# Editing a minibinder against a CS domain-containing protein

The target is a CS domain-containing protein from Percomorphaceae.

Target sequence: MNKPKIVRPEVSQPAHALWFDRKKYVTINFAVQKPTDVQVDIQPDKMILCCKNDTDDVFYNELHFYDKVQIYDSRERVHERTINVLLRKIKPDVAWPRLQKDPAKPSWISVDFDNWRDWEHEENEGKAEYDQYVDMIQEMTSDNKGAIPDMGDLSDSD

Starting binder: NEEERRRYRLEYYASRLEEILERLIDMLQEALENGGEVDYEEIMFYMNMAQKMIQRILEALAEQ

Here is the predicted structure of the unmutated complex.
């Protein structure tokens, strides 16, 4: 059975969205009080939200993503004061510079700086430190080439 | 390529800096409207983030 198509209401306003990403996921929280009649359609390149709040205001958002997502592992959850959307990135090694594809940012999208992290930079710093550590270990063990054994002695503890 | 990665990082950090500065301006304007009361802890949080974004931009510019 096909999912019903979400039709844009005649009168609506966008819900404000706070977002941040991590390696695997993008998190979006749409600010809606006591949401009702919630319809969310998540596709690889966009999502549509349509709902009402507790005073019968109608919200409609169409968001074209910066990059594609996997719909299978993307989902929404409705809470008392938000609609939380979790998007599984197709490319988990790229931080999204913006939520939307269009470089012109809509007024209803803002970064969630309480949860935002510069995770890509932090990972690259850790990778550089690890590479230096590996080089140091290889240098220390070069006198013993081929001595990293088949681990006959490893049966005793781990 | 390296030039594309540098432009990506510049765009990324410039975008974050712009949003941080917008937030700071909004907080200062609100304080002026409300008799000058300022949440110094929150302002310092955003100021520190802005400083980091500027540093990242300078690092990306220096990578040529």

All structures and binding changes here are computed predictions, not measurements.

## Glutamate 19 to alanine, isoleucine 20 to alanine, phenylalanine 45 to lysine

The binder's first-helix Glu19 touches the target's Lys105, Val111 and Phe113, hydrogen-bonding to the Val111 backbone. Ile20 rests against Phe113, which second-helix Phe45 grazes. What happens to predicted affinity with these edits?

It falls. Both alanines still reach Phe113 and Lys45 pairs with the target's Asp114, but the backbone bond disappears. That loss may contribute, though no edit is isolated.

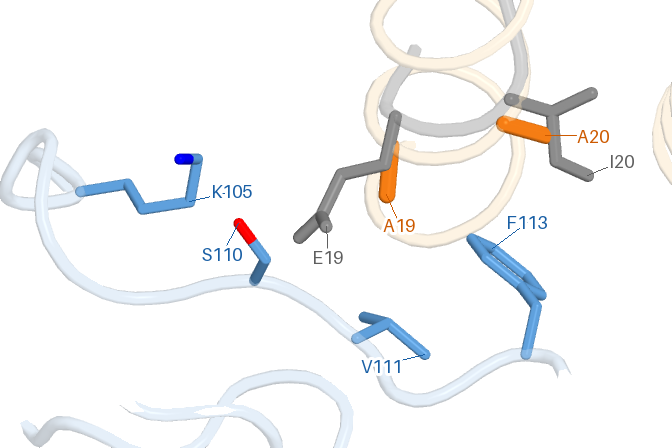
Glutamate 19 and isoleucine 20 to alanine, with old side chains gray, new ones orange, and target residues including Val111 and Phe113 blue. In every panel, a dashed line is a polar contact in that particular model; the description keeps to bonds found in a majority of the models.

## Arginine 16 to leucine

The binder's first-helix Arg16 lies against the target's Trp19, Val111, Phe113 and Trp116, hydrogen-bonding to the Trp96 and Pro97 backbone. What does leucine do to predicted affinity?

It lowers it. Leu16 keeps Val111, Phe113 and Trp116 but loses Trp19 and the backbone bonds, which apparently matters in this background.

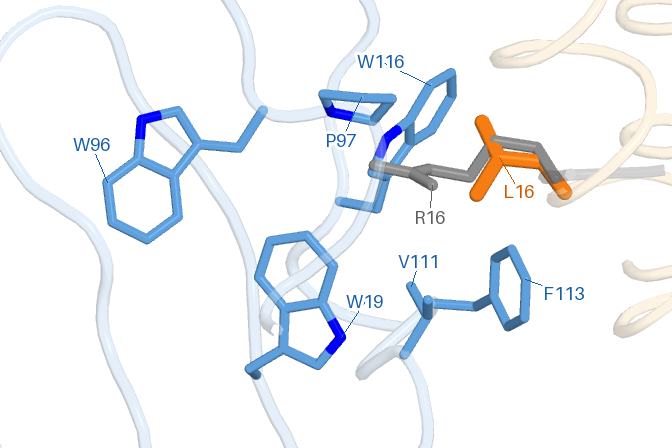
Arginine 16 to leucine among the target's Trp19, Val111, Phe113 and Trp116.

## Glutamate 19 to alanine, methionine 49 to phenylalanine, lysine 52 to leucine

The binder's Glu19 bonds to the target's Val111. On the second helix, Met49 touches the target's Phe113 and Trp116, while Lys52 has no lasting partner. Does this candidate gain or lose predicted affinity?

It loses heavily, and no reliable binding arrangement emerges. The missing glutamate bond or crowding by Phe49 could be responsible.

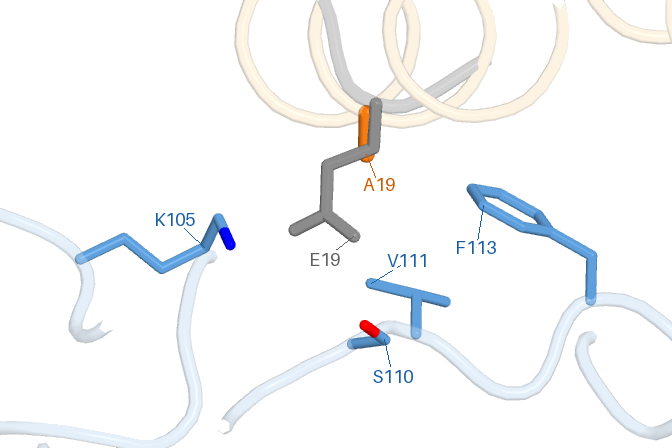
Glutamate 19 to alanine near the target's Lys105, Val111 and Phe113.

## Tyrosine 8 to asparagine, serine 15 to alanine, lysine 52 to leucine

On the binder's first helix, Tyr8 touches the target's Val94 and hydrogen-bonds to Glu120 and the Ala95 backbone, while Ser15 skims Pro97. Lys52 has no regular contact. What is the expected binding outcome?

Probably improved binding, and this candidate becomes the incumbent. Asn8 has no stable partner, but Ala15 settles against Pro97 and Leu52 against the target's Trp116. The binder's Tyr12 and Arg16 also engage the target's Asp21. Better nonpolar contact is a plausible reason, though credit cannot be divided.

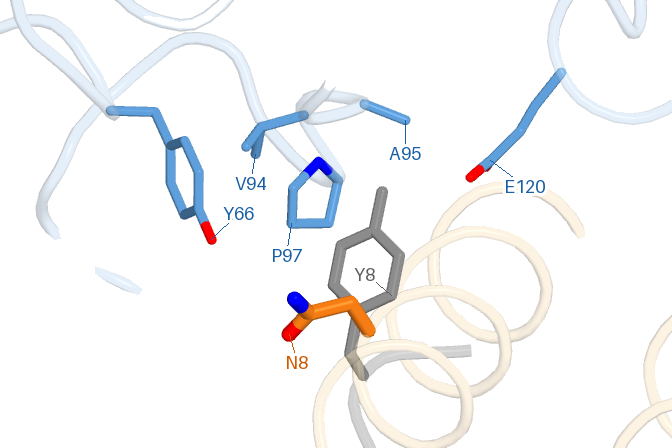
Tyrosine 8 to asparagine near the target's Val94, Ala95 and Glu120.

## Isoleucine 20 to serine, phenylalanine 45 to serine, methionine 53 to glutamine

The incumbent's Ile20 and Phe45 cover the target's Phe113, and its second-helix Met53 meets Trp116. Would I regret ordering this candidate, binding-wise?

Probably; predicted binding gets much worse. Ser20 and Gln53 only brush the rings, and Ser45 loses contact. Polar replacements likely leave this aromatic patch poorly covered.

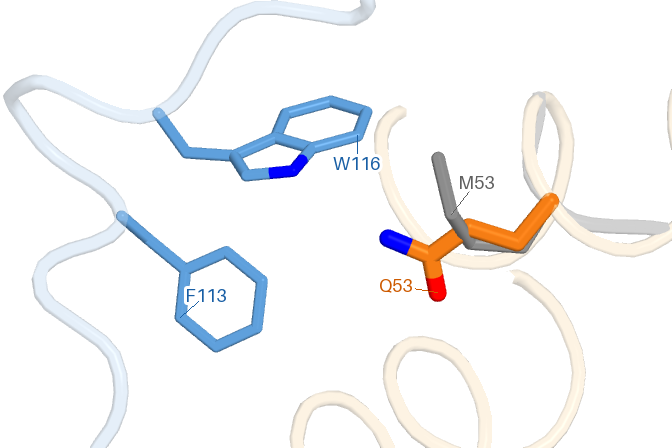
Methionine 53 to glutamine beside the target's Phe113 and Trp116.

## Isoleucine 20 to asparagine

The binder's Ile20 leans on the target's Phe113. What happens to modelled affinity with asparagine there?

It falls steeply, leaving the binder's placement uncertain. An amide is presumably a poor substitute for hydrocarbon against that ring.

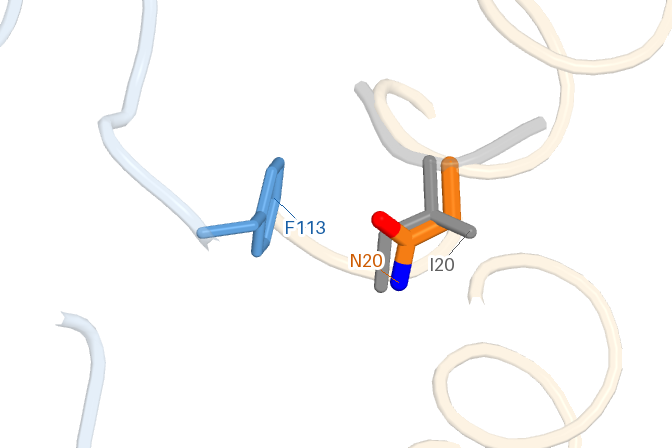
Isoleucine 20 to asparagine by the target's Phe113, with the candidate overlaid on the incumbent's pose.

## Glutamate 19 to serine

The incumbent's Glu19 touches the target's Ser110, Val111 and Phe113 and bonds to the Val111 backbone. What does serine do to predicted affinity?

It lowers it sharply, with no dependable bound structure. Serine is probably too short to reach this target strand's backbone.

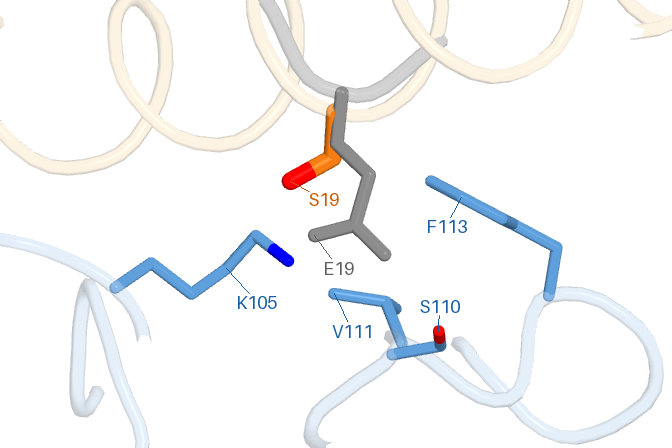
Glutamate 19 to serine near the target's Ser110, Val111 and Phe113.

## Arginine 9 to serine, glutamate 19 to serine, arginine 23 to leucine

Along the binder's first helix, Arg9 touches the target's Glu120, while Glu19 and Arg23 both contact Phe113 and bond to the Val111 backbone. Is predicted affinity gained or lost?

Much is lost, and the complex is uncertain. Ser19 alone does comparable damage, so the other edits cannot be judged.

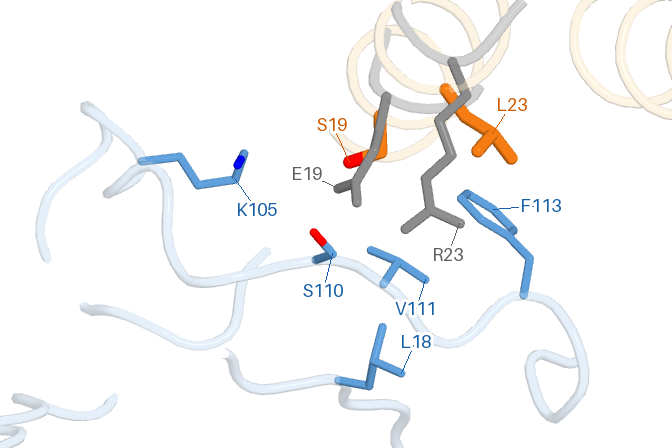
Glutamate 19 to serine and arginine 23 to leucine near the target's Val111 and Phe113.

## Alanine 15 to valine

The binder's Ala15 sits against the target's Pro97. What binding outcome is expected from valine?

Probably greatly diminished binding. Although larger, Val15 hardly meets Pro97, and the binder's links to the target's Asp21 vanish. A branched side chain may fit poorly here and shift the helix.

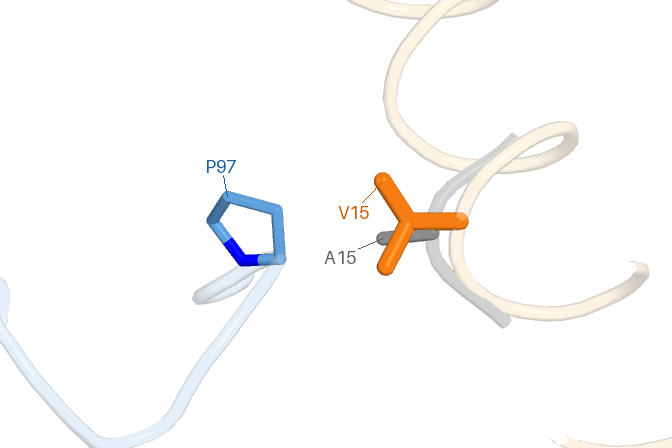
Alanine 15 to valine beside the target's Pro97.

## Glutamate 19 to glutamine, phenylalanine 45 to asparagine, arginine 56 to isoleucine

The binder's Glu19 bonds to the target's Val111, and Phe45 touches Phe113. Its second-helix Arg56 forms a salt bridge with the target's Asp118 and bonds to His121. Would I regret this order?

Probably; predicted binding is far weaker, with no trustworthy pose. Removing charges and an aromatic ring together leaves the cause unresolved.

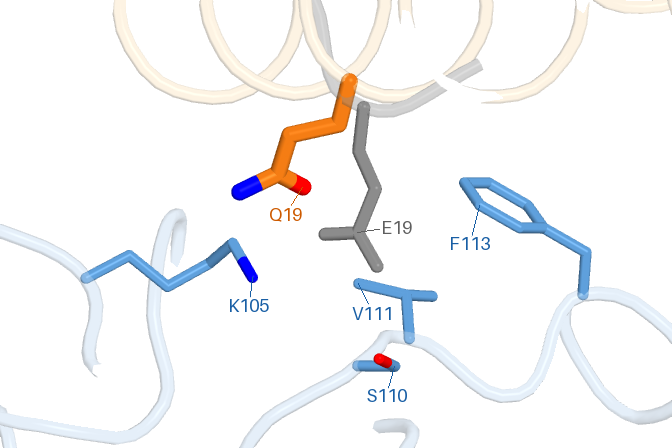
Glutamate 19 to glutamine near the target's Val111 and Phe113, with the candidate overlaid on the incumbent's pose.

## Alanine 15 to asparagine

The binder's Ala15 offers its methyl group to the target's Pro97. What happens to computed affinity with asparagine?

It drops substantially. Asn15 hydrogen-bonds to the Pro97 backbone, but the nonpolar contact and the links to the target's Asp21 go. As with valine, the spot seems to suit something smaller.

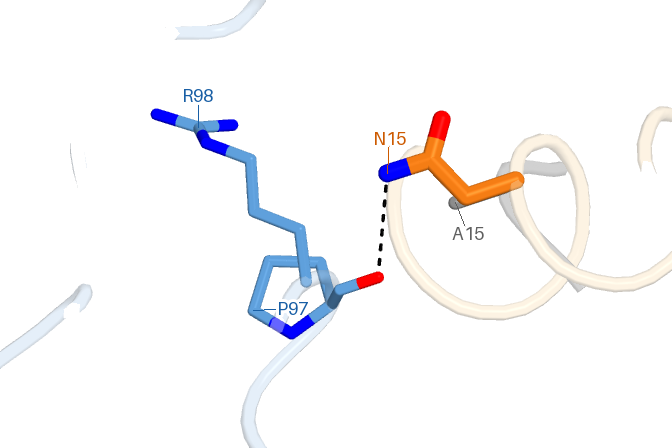
Alanine 15 to asparagine beside the target's Pro97 and Arg98.

## Tyrosine 12 to glutamine, arginine 23 to lysine, phenylalanine 45 to isoleucine

The binder's first-helix Tyr12 lies against the target's Ala95 and Trp96, hydrogen-bonding to Asp21 and Trp116. Arg23 bonds to the target's Val111 and, like Phe45, touches Phe113. What do these edits do to predicted affinity?

They lower it. Gln12 reaches only the target's Pro97, while Lys23 and Ile45 disengage. Even chemically similar replacements may lack the necessary shape, though their effects are inseparable here.

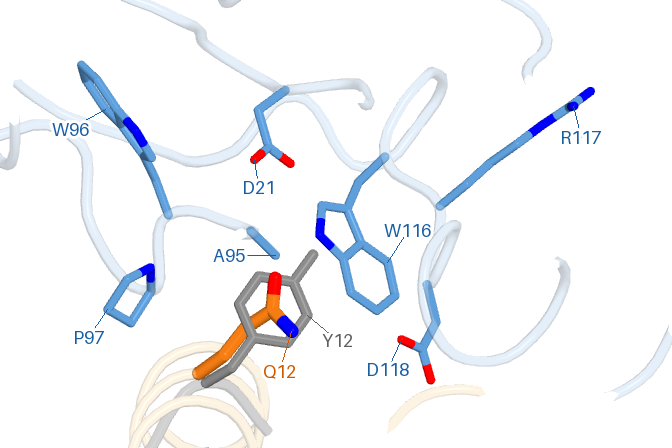
Tyrosine 12 to glutamine near the target's Asp21, Trp96, Pro97 and Trp116.

## Arginine 16 to leucine, alongside Asn8, Ala15 and Leu52

The incumbent's Arg16 touches the target's Trp19, Val111 and Phe113, bonds to the Trp96 and Pro97 backbone, and pairs with Asp21. Does the leucine candidate gain or lose predicted affinity?

It gains, and becomes the incumbent. Leu16 nestles against Val111, Phe113 and the target's Trp116, while the Asp21 links prove dispensable. These same leucine contacts accompanied a predicted loss in the starting binder, so they cannot explain the reversal. The carried edits at 8, 15 and 52 presumably change the balance.

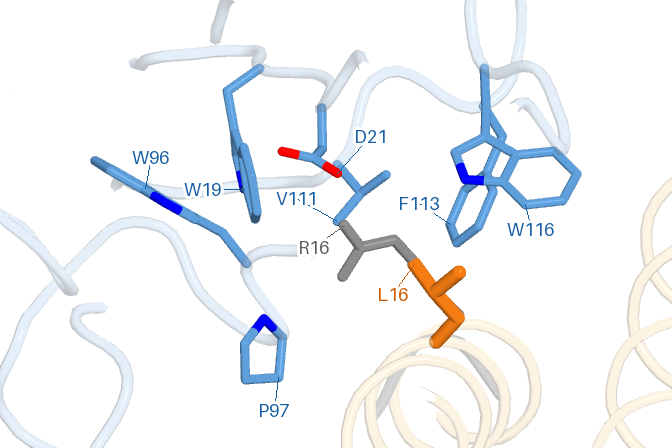
Arginine 16 to leucine near the target's Asp21, Val111, Phe113 and Trp116.

## Arginine 9 to valine, glutamate 19 to aspartate, arginine 56 to glutamate

The binder's Arg9 touches the target's Glu120, Glu19 bonds to Val111, and Arg56 pairs with Asp118. What binding outcome is expected?

Probably much weaker binding, with no convincing complex. Asp19 may fall short of the backbone and Glu56 may repel Asp118, but neither is tested alone.

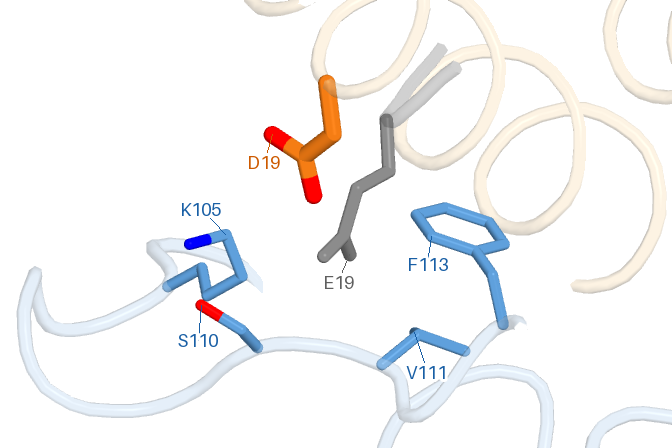
Glutamate 19 to aspartate near the target's Val111 and Phe113.

## Arginine 5 to glutamine, leucine 16 to phenylalanine, glutamate 22 to aspartate

On the binder's first helix, Arg5 touches the target's Asp93 and bonds to its backbone, Leu16 meets Val111, Phe113 and Trp116, and Glu22 grazes Lys105. Would I regret ordering this one?

Probably; modelled binding deteriorates badly, and the docking is unresolved. Extra bulk at 16 or a lost bond at 5 could contribute.

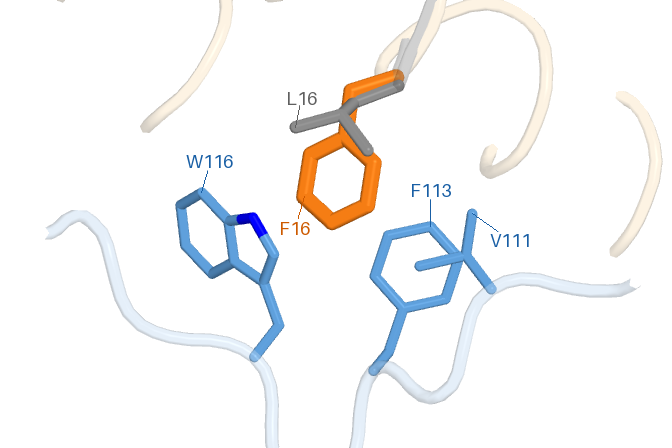
Leucine 16 to phenylalanine near the target's Val111, Phe113 and Trp116, with the candidate overlaid on the incumbent's pose.

## Leucine 16 to phenylalanine

The binder's Leu16 sits among the target's Val111, Phe113 and Trp116. What happens to predicted affinity with phenylalanine alone?

It falls sharply. Phe16 reaches the target's Trp19 and Pro97 but leaves Phe113, and the binder's Arg23 loses Val111 and Phe113. The rigid ring probably fits worse than leucine and disturbs its neighbors.

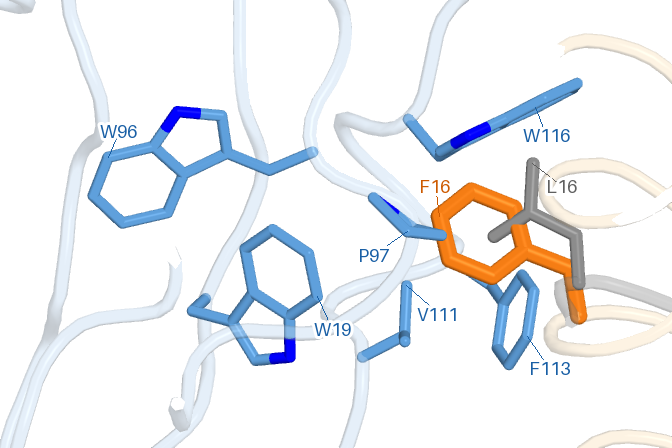
Leucine 16 to phenylalanine among the target's Trp19, Pro97, Phe113 and Trp116.

## Arginine 5 to glutamate

The binder's Arg5 touches the target's Asp93 and bonds to its backbone. What does reversing the charge do to predicted affinity?

It lowers it greatly. Glu5 finds no partner, and the binder's Asn8, Arg9 and Ala15 lose their contacts with the target's Ala95, Glu120 and Pro97, respectively. Repulsion from Asp93 plausibly loosens this end of the helix.

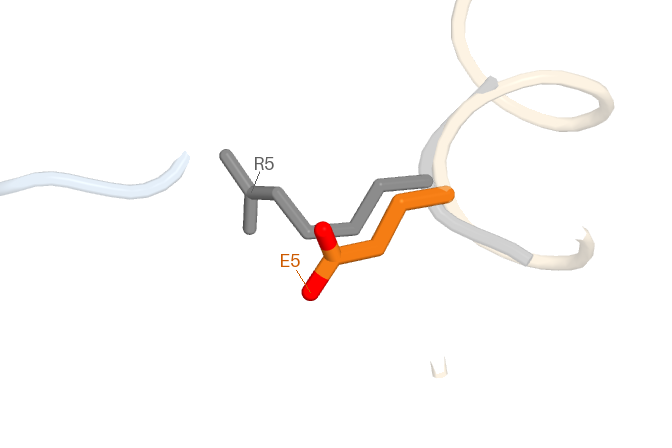
Arginine 5 to glutamate, with the incumbent overlaid on the new pose and no target residue close enough to draw.

## Arginine 56 to tyrosine

The binder's Arg56 pairs with the target's Asp118 and touches His121. Does tyrosine gain or lose predicted affinity?

It loses considerably. Tyr56 touches both residues but cannot form the salt bridge, and some first-helix contacts slip too. Positive charge seems important here.

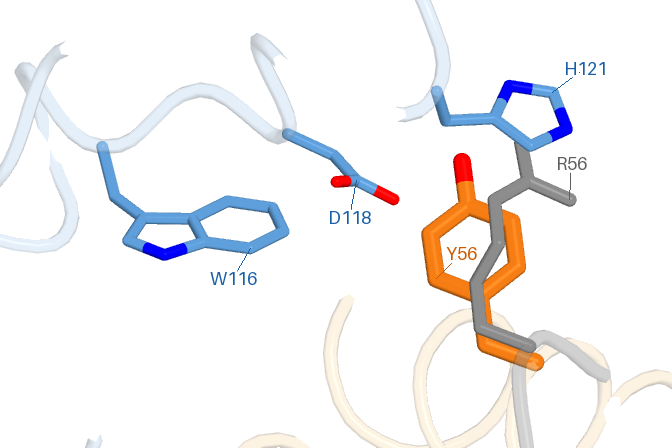
Arginine 56 to tyrosine near the target's Asp118 and His121.

## What this target wants

The best design carries tyrosine 8 to asparagine, serine 15 to alanine, arginine 16 to leucine and lysine 52 to leucine. Its interface is confidently modelled, and its predicted binding far exceeds the starting binder's.

Final binder: NEEERRRNRLEYYAALLEEILERLIDMLQEALENGGEVDYEEIMFYMNMAQLMIQRILEALAEQ

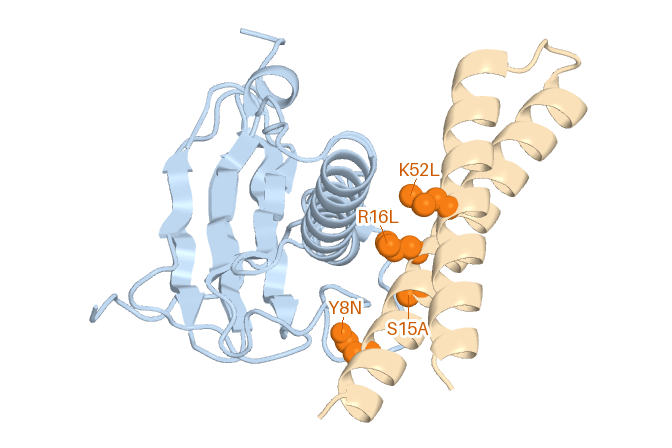
The final complex, with the target pale blue, the binder pale orange and changed side chains as orange spheres.

The predictions favor nonpolar cover for the target's Phe113 and Trp116, supplied by the binder's Leu16, Ile20, Phe45, Tyr46, Met49, Leu52 and Met53. Leucine at 16 is favored only alongside the other carried edits. Position 15 suits a small alanine against the target's Pro97, while the binder's Tyr12 lies along the same loop.

Around this core, they favor long polar side chains: the binder's Glu19 and Arg23 reaching the target's Val111 backbone, Arg5 beside Asp93, and Arg56 pairing with Asp118. They disfavor shortening 19, making 20 polar, enlarging 15, placing phenylalanine at 16, putting negative charge at 5, or removing the positive charge at 56.